The starting design was a nanobody (VHH) that could not be placed with confidence anywhere on its target, an aldehyde dehydrogenase from Alcaligenaceae, or possibly one domain of it. All structures and binding outcomes here were predicted by a model, and none was measured in an experiment.

Target sequence: MAIFKVSARDGSVSLVIRARCISCARQIAVQRSPSTEVRLWRDPARSAVTLIENPEQYGYLREGRQGFIERIQHG

Starting nanobody: DVQLVESGGGLVQPGGSLRLSCAASGFTSSIEQMGWFRQAPGKEREFIGAIRWRDDRTYYAVSEKGRFTISRDNSKNTLYLQMNSLRPEDTAVYYCAALVPRDYGEYESFRSYWGQGTLVTVSS

Predicted complex (target, then binder):
Amino acid sequence: MAIFKVSARDGSVSLVIRARCISCARQIAVQRSPSTEVRLWRDPARSAVTLIENPEQYGYLREGRQGFIERIQHG
Amino acid sequence: DVQLVESGGGLVQPGGSLRLSCAASGFTSSIEQMGWFRQAPGKEREFIGAIRWRDDRTYYAVSEKGRFTISRDNSKNTLYLQMNSLRPEDTAVYYCAALVPRDYGEYESFRSYWGQGTLVTVSS
């Protein structure tokens, strides 16, 4: 698995997701977020998906099933 | 009820050492990992390091690896942070956190639990 950061481009919120692929990460972001955020996570103009290259150095483990790890609210 | 309680914080001179403890209780499911974070006044919370509960594999933020050591006592469900060569910029509230797996449907999900924090002040 890979660890992806799915970030709102306005800087308001980021998600940390273990997934096989970018579209998988967006699907999980939609499923694990409030319904008011569906358009945010589906739209590449509003949110970006980036790979975390060495995720273990940040405490994120690649071992495991696809799933939602963390929501980071910026304030 | 799930509870994380930090202790061991205090005032220490630059160059000194402290050992923080985090006692975990009330967990009914497996802990995936436990870790330490800190938050200095006016700054965002910062990752220090974590330990994977099942095999004691440790992970550190790049900047902290040389001075801080994470360990645990399996028999007491207690997490430790040994901090050496402390500097004034290490002044912060230190938080213990636990990541617990929750499987609600097709995808794995996690919940984070946080302690109340313990203040570390490094001052000459």

Residues are numbered sequentially along each chain, not by an antibody scheme. Each candidate was made from the best design so far, called the parent, and compared with it.

The first candidate changed Tyr104 to Asp in the binder's CDR3, and predicted binding was far stronger. Asp104 had no consistent partner on the target, so direct contacts did not explain the gain. A negative charge may have suited a surface bearing the target's Arg18, Arg32 and Arg65. This candidate became the parent.

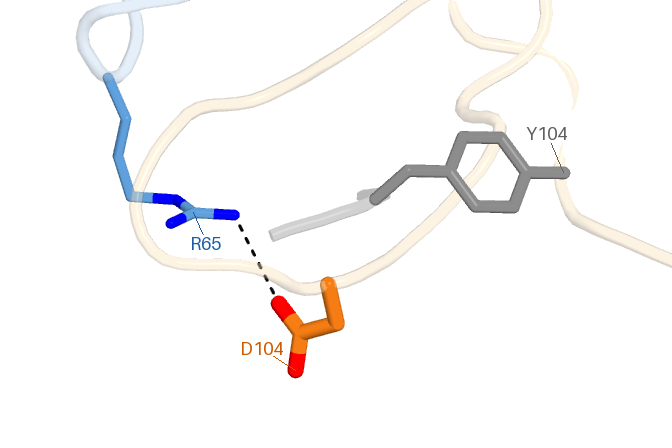
Tyr104 to Asp beside target Arg65, with the old binder laid onto the new pose, the old side chain gray, the new one orange and the target blue. Throughout, dashed lines are the polar contacts of just the one model drawn; the discussion ignores those that don't recur across predictions.

Glu108 to Asn, also in CDR3, ranked far lower. Glu108 had formed a salt bridge with target Arg18, rested against Arg65 and paired its backbone with those of Gln66 and Phe68. With Asn, the binder had no reliable placement, suggesting that this parent depended on the reach or charge of Glu.

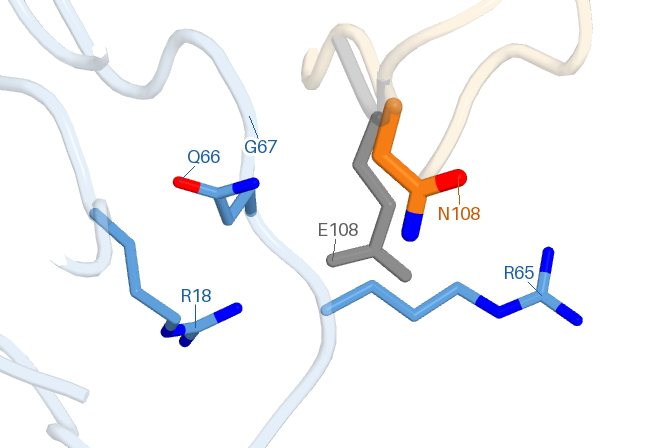
Glu108 to Asn, with target Arg18, Arg65, Gln66 and Gly67.

Tyr107 to Gly was predicted to be strongly deleterious. The tyrosine had lain against the target's Ile28, Gln31 and Gln66, hydrogen bonding to Gln27 and, through its backbone, to Arg32. Without it the pose became uncertain, plausibly because nothing replaced the ring's support along the target helix.

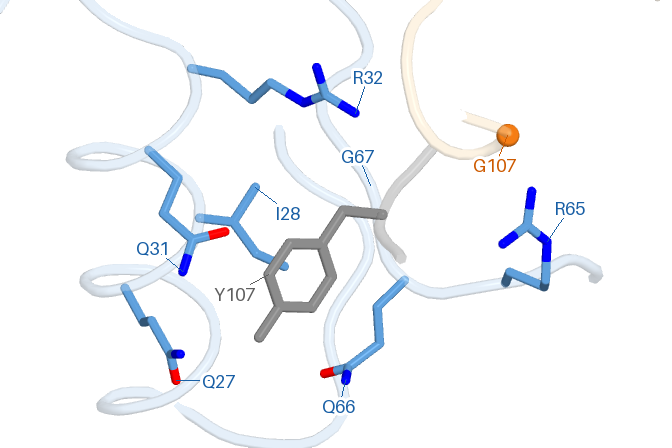
Tyr107 to Gly, overlaid on the parent's pose, with target Gln27, Ile28, Gln31, Arg32 and Gln66.

Combining Tyr59 to Gln in CDR2 with Gly105 to Tyr in CDR3 greatly reduced predicted binding. Tyr59 had covered the target's Glu56, Gly59 and Leu61, while the backbone of Gly105 had hydrogen bonded to target Arg65. No dependable pose remained. Lost aromatic packing or crowding in CDR3 could each have been responsible.

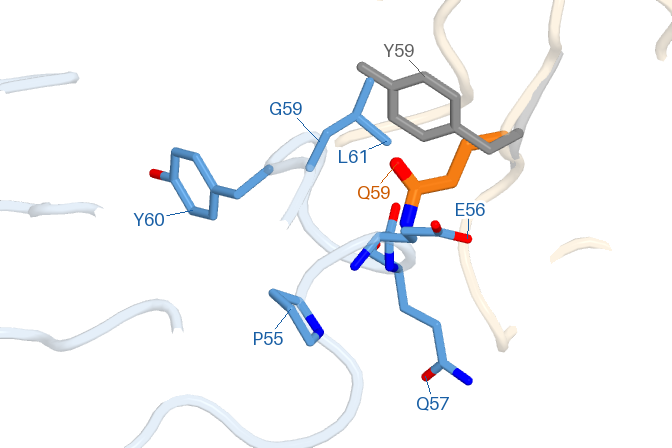
Tyr59 to Gln, overlaid on the parent's pose, with target Glu56, Gly59 and Leu61.

With Ser112 to Arg in CDR3, predicted binding improved. Ser112 had made no lasting contact, whereas the long, positive Arg reached target Glu70 in a salt bridge, a likely source of the gain. Binder Arg54 also gained a salt bridge with target Glu63. Contacts shifted around target Arg32: the binder's Asp103 lost its salt bridge, Tyr107 lost its backbone hydrogen bond, Ser109 exchanged packing for a hydrogen bond, and Arg102 brought a like charge close. Arg112 was carried forward.

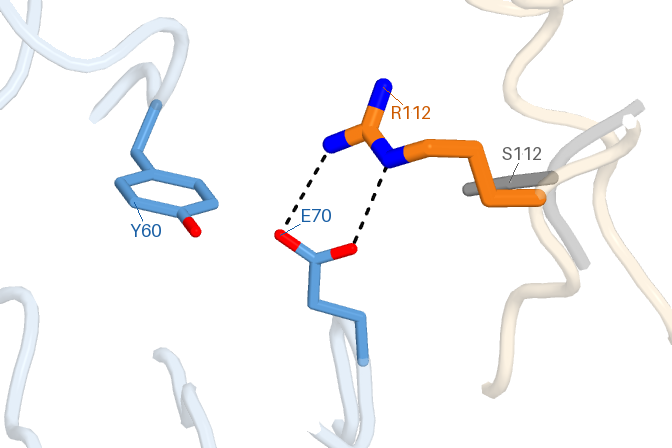
Ser112 to Arg, with target Tyr60 and Glu70.

The next candidate paired Tyr107 to Gly with Glu108 to Asn, and it ranked higher. The tyrosine's packing was gone, but the backbone of Gly107 now hydrogen bonded to target Arg65. Asn108 kept the backbone pairing with target Phe68, hydrogen bonded to Gln31 and leaned on Arg32. Target Arg18, released by Glu108, formed a salt bridge with Glu32 of CDR1 instead. The binder's Pro101 and the backbone of Arg102 also engaged target Arg65.

Each substitution had ranked far lower alone, so the pair probably allowed a loop arrangement that neither could reach separately. Those earlier candidates lacked Arg112, however, which may also have mattered. Both substitutions joined the parent.

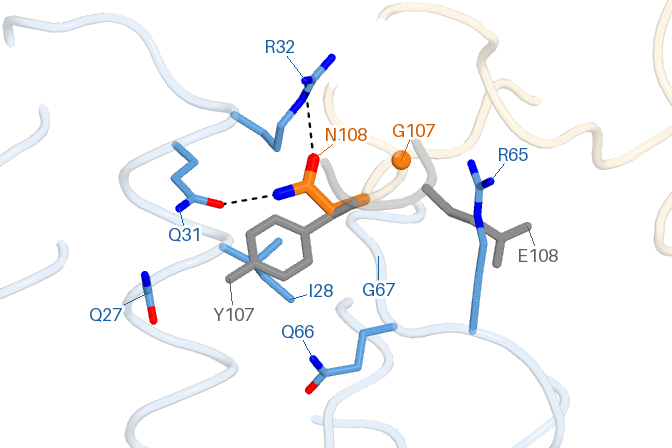
Tyr107 to Gly and Glu108 to Asn, with target Gln27, Ile28, Gln31, Arg32 and Arg65.

Predicted binding was weaker for Gly107 to Ala. The backbone hydrogen bond at this position moved from target Arg65 to Arg32, and binder Pro101 came away from Arg65. Binder Glu106 replaced Asp104 as the salt bridge partner of Arg32, while Asn108 gained contact with target Ile28. The rearranged loop seemed to prefer glycine's small size or flexibility.

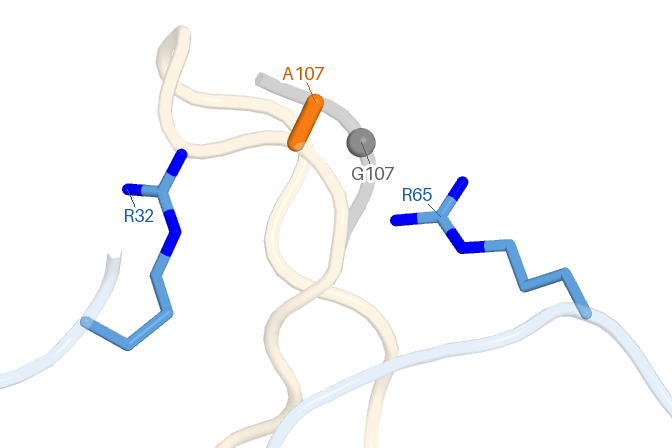
Gly107 to Ala, with target Arg32 and Arg65.

Phe110 to Gln in CDR3 ranked far worse. Phe110 had nestled against the target's Arg65, Gly67 and Ile69 while pairing its backbone with Phe68. Gln could in principle make the same backbone bond, yet the binder could no longer be placed reliably. The flat, hydrophobic ring probably anchored the loop to this strand.

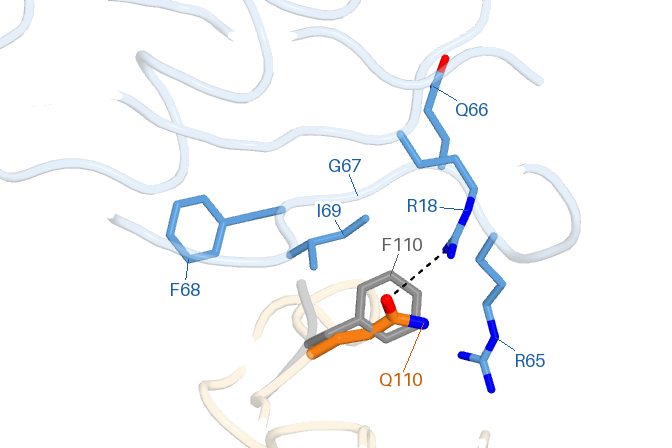
Phe110 to Gln, with target Arg18, Arg65, Gly67, Phe68 and Ile69.

Changing Leu99 to Val, early in CDR3, made predicted binding much weaker. Leu99 had touched target Ile69, and the shorter Val made no stable contact. Binder Arg102 lost its backbone bond to target Arg65, although Arg112 gained a hydrogen bond to the backbone of target Gly59. The position appeared to need reach as well as hydrophobicity.

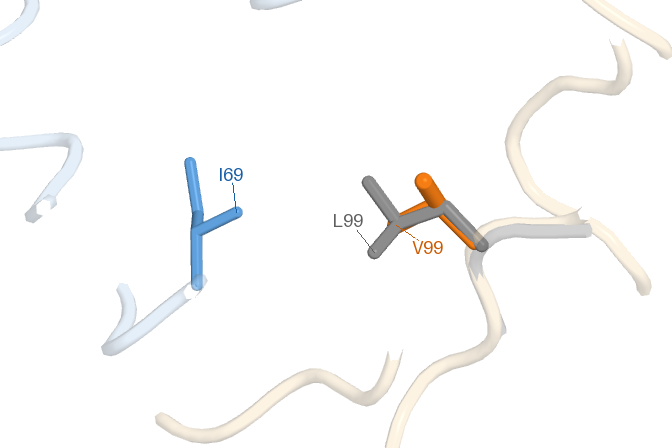
Leu99 to Val, with target Ile69.

Asn108 to Gly was predicted to be highly deleterious. Backbone pairing with target Phe68 survived, but the contacts with Gln31 and Arg32 disappeared, and the binder's Pro101 and Gly107 both let go of target Arg65. Besides removing the amide, the substitution left consecutive glycines, which may have loosened the loop.

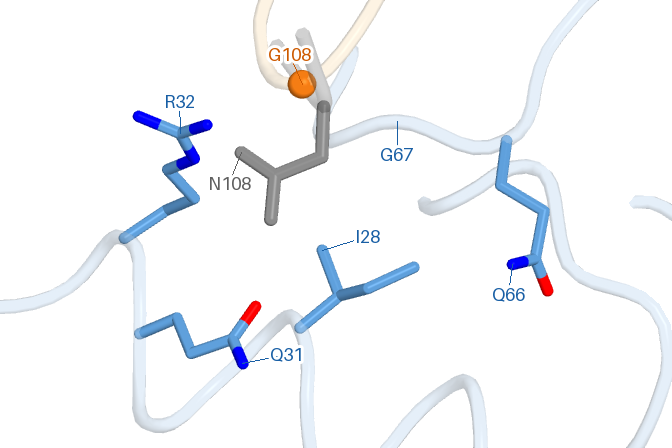
Asn108 to Gly, with target Ile28, Gln31, Arg32 and Gln66.

The candidate carrying Ser109 to Thr in CDR3 ranked far lower. Ser109 had sat against target Arg32, with its backbone hydrogen bonded to Arg65. Thr made a hydrogen bond to Arg32 instead, and binder Arg102 lost both its backbone bond to Arg65 and its proximity to Arg32. The branched side chain may have been too bulky for this stretch of loop.

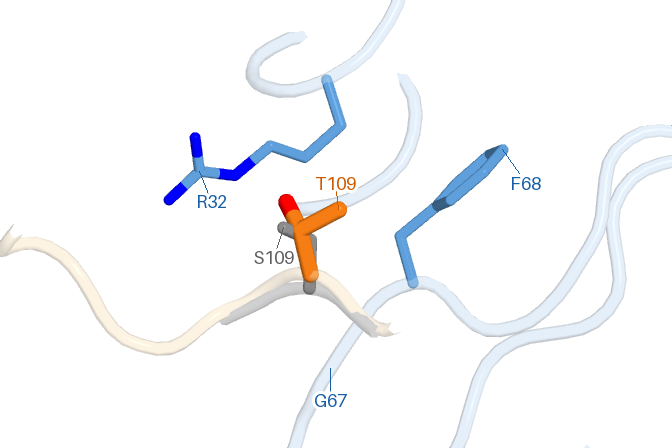
Ser109 to Thr, with target Arg32, Gly67 and Phe68.

Predicted binding was sharply reduced by Arg112 to Tyr. The ring still touched target Glu70 but could not form the salt bridge, and the backbone bond from binder Arg102 to target Arg65 was lost again. Since Arg outranked both Ser and Tyr here, positive charge seemed to matter more than bulk.

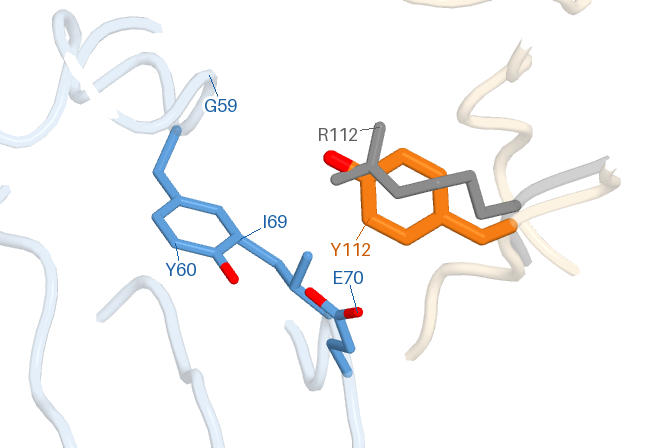
Arg112 to Tyr, with target Gly59, Tyr60, Ile69 and Glu70.

Tyr59 to Arg together with Gly107 to Asn ranked worse. Arg59 formed salt bridges with the target's Glu56 and Glu63 and stayed against Leu61, though not Gly59. Asn107 retained the backbone bond to target Arg65. Binder Phe47 gained contact with target Glu56, but the binder's Arg52, Val62 and Leu99 parted from Leu61, Gln57 and Ile69, respectively. The new charge pairs apparently did not repay the lost packing, though neither substitution could be blamed individually.

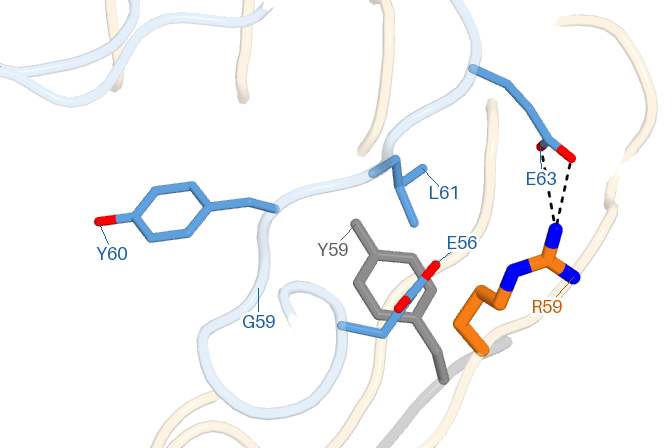
Tyr59 to Arg, with target Glu56, Gly59, Leu61 and Glu63.

For Glu32 to Trp in CDR1 with Arg102 to Gln in CDR3, predicted binding was far weaker. Glu32 had paired with target Arg18, and Arg102 had bonded through its backbone to target Arg65 while lying near the like charge of Arg32. Any relief of that repulsion was not enough to preserve a convincing pose. Loss of the salt bridge was a plausible cause, but it was not tested alone.

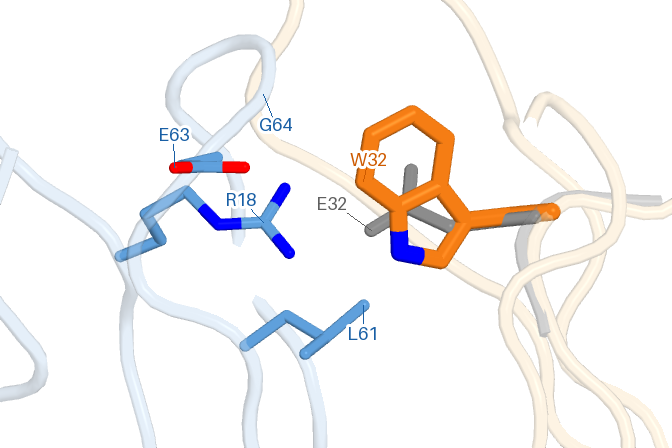
Glu32 to Trp, overlaid on the parent's pose, with target Arg18, Leu61, Glu63 and Gly64.

Gly107 to Arg was predicted to be deleterious. The backbone bond to target Arg65 vanished and Arg107 found no regular partner, although binder Asn108 gained contact with target Ile28. As with Ala, adding a side chain appeared to disturb the loop's fit.

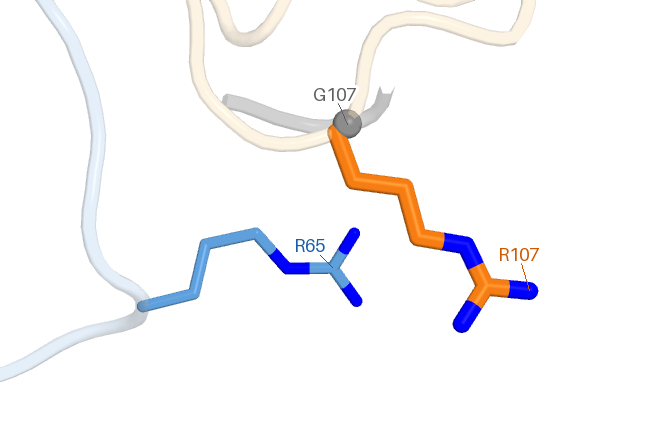
Gly107 to Arg, with target Arg65.

Asn108 to His reduced predicted binding. His preserved the backbone pairing with target Phe68 but neither hydrogen bonded to Gln31 nor rested on Arg32, and binder Arg102 no longer lay near Arg32. Gly had lost the same contacts at position 108, which suggested that the compact amide of Asn suited this arrangement.

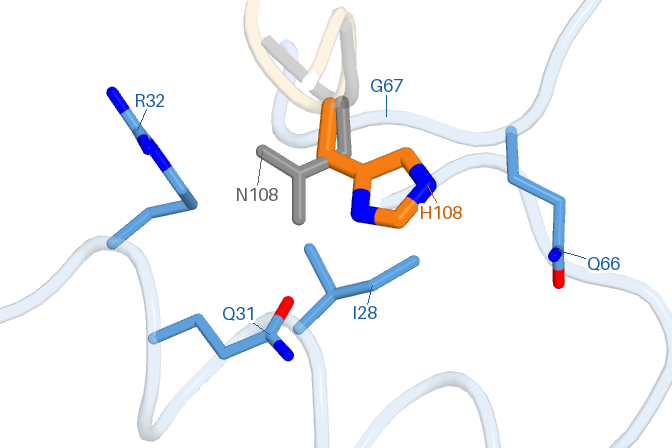
Asn108 to His, with target Ile28, Gln31, Arg32 and Gln66.

The best design overall carried Tyr104 to Asp, Tyr107 to Gly, Glu108 to Asn and Ser112 to Arg. It ranked far better than the start, and its interface was predicted with confidence.

Final nanobody: DVQLVESGGGLVQPGGSLRLSCAASGFTSSIEQMGWFRQAPGKEREFIGAIRWRDDRTYYAVSEKGRFTISRDNSKNTLYLQMNSLRPEDTAVYYCAALVPRDDGEGNSFRRYWGQGTLVTVSS

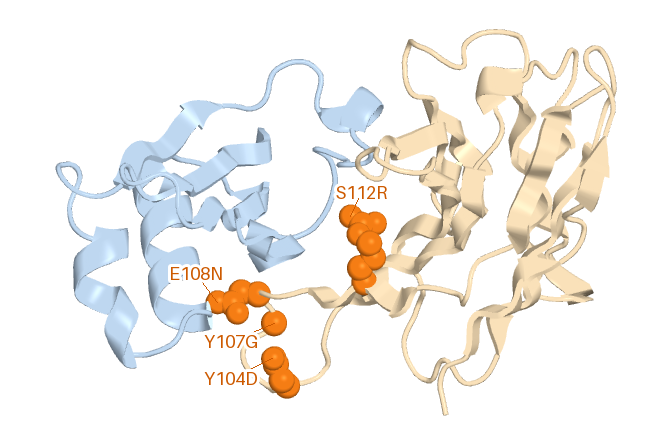
The whole final complex, with the target pale blue, the binder pale orange and the side chains that differ from the start as orange spheres.

The predictions favored a binder whose CDR3 paired its backbone with target Phe68 through positions 108 and 110, supported by an aromatic Phe110 and a full-length Leu99 against target Ile69. They favored complementary charges around that core: Arg112 facing target Glu70, an acid facing Arg18 (first Glu108, later Glu32), and Asp104, which in the final design reached target Arg32. The binder's Phe47 and Tyr59 covered the target's stretch from Glu56 to Leu61, and Arg52 and Arg57 paired with target Glu63, though none of these was varied alone.

Within the final loop, the preference was for a flexible Gly107, an Asn108 amide reaching target Gln31 and a small, unbranched Ser109. Backbone bonds to target Arg65 appeared worth protecting, since several much weaker candidates lost them. The predictions argued against added bulk at 107 or 109, a shorter side chain at 99, a polar one at 110 and a neutral one at 112. Positions 107 and 108 were best judged together, because the value of each substitution depended on the rest of the loop.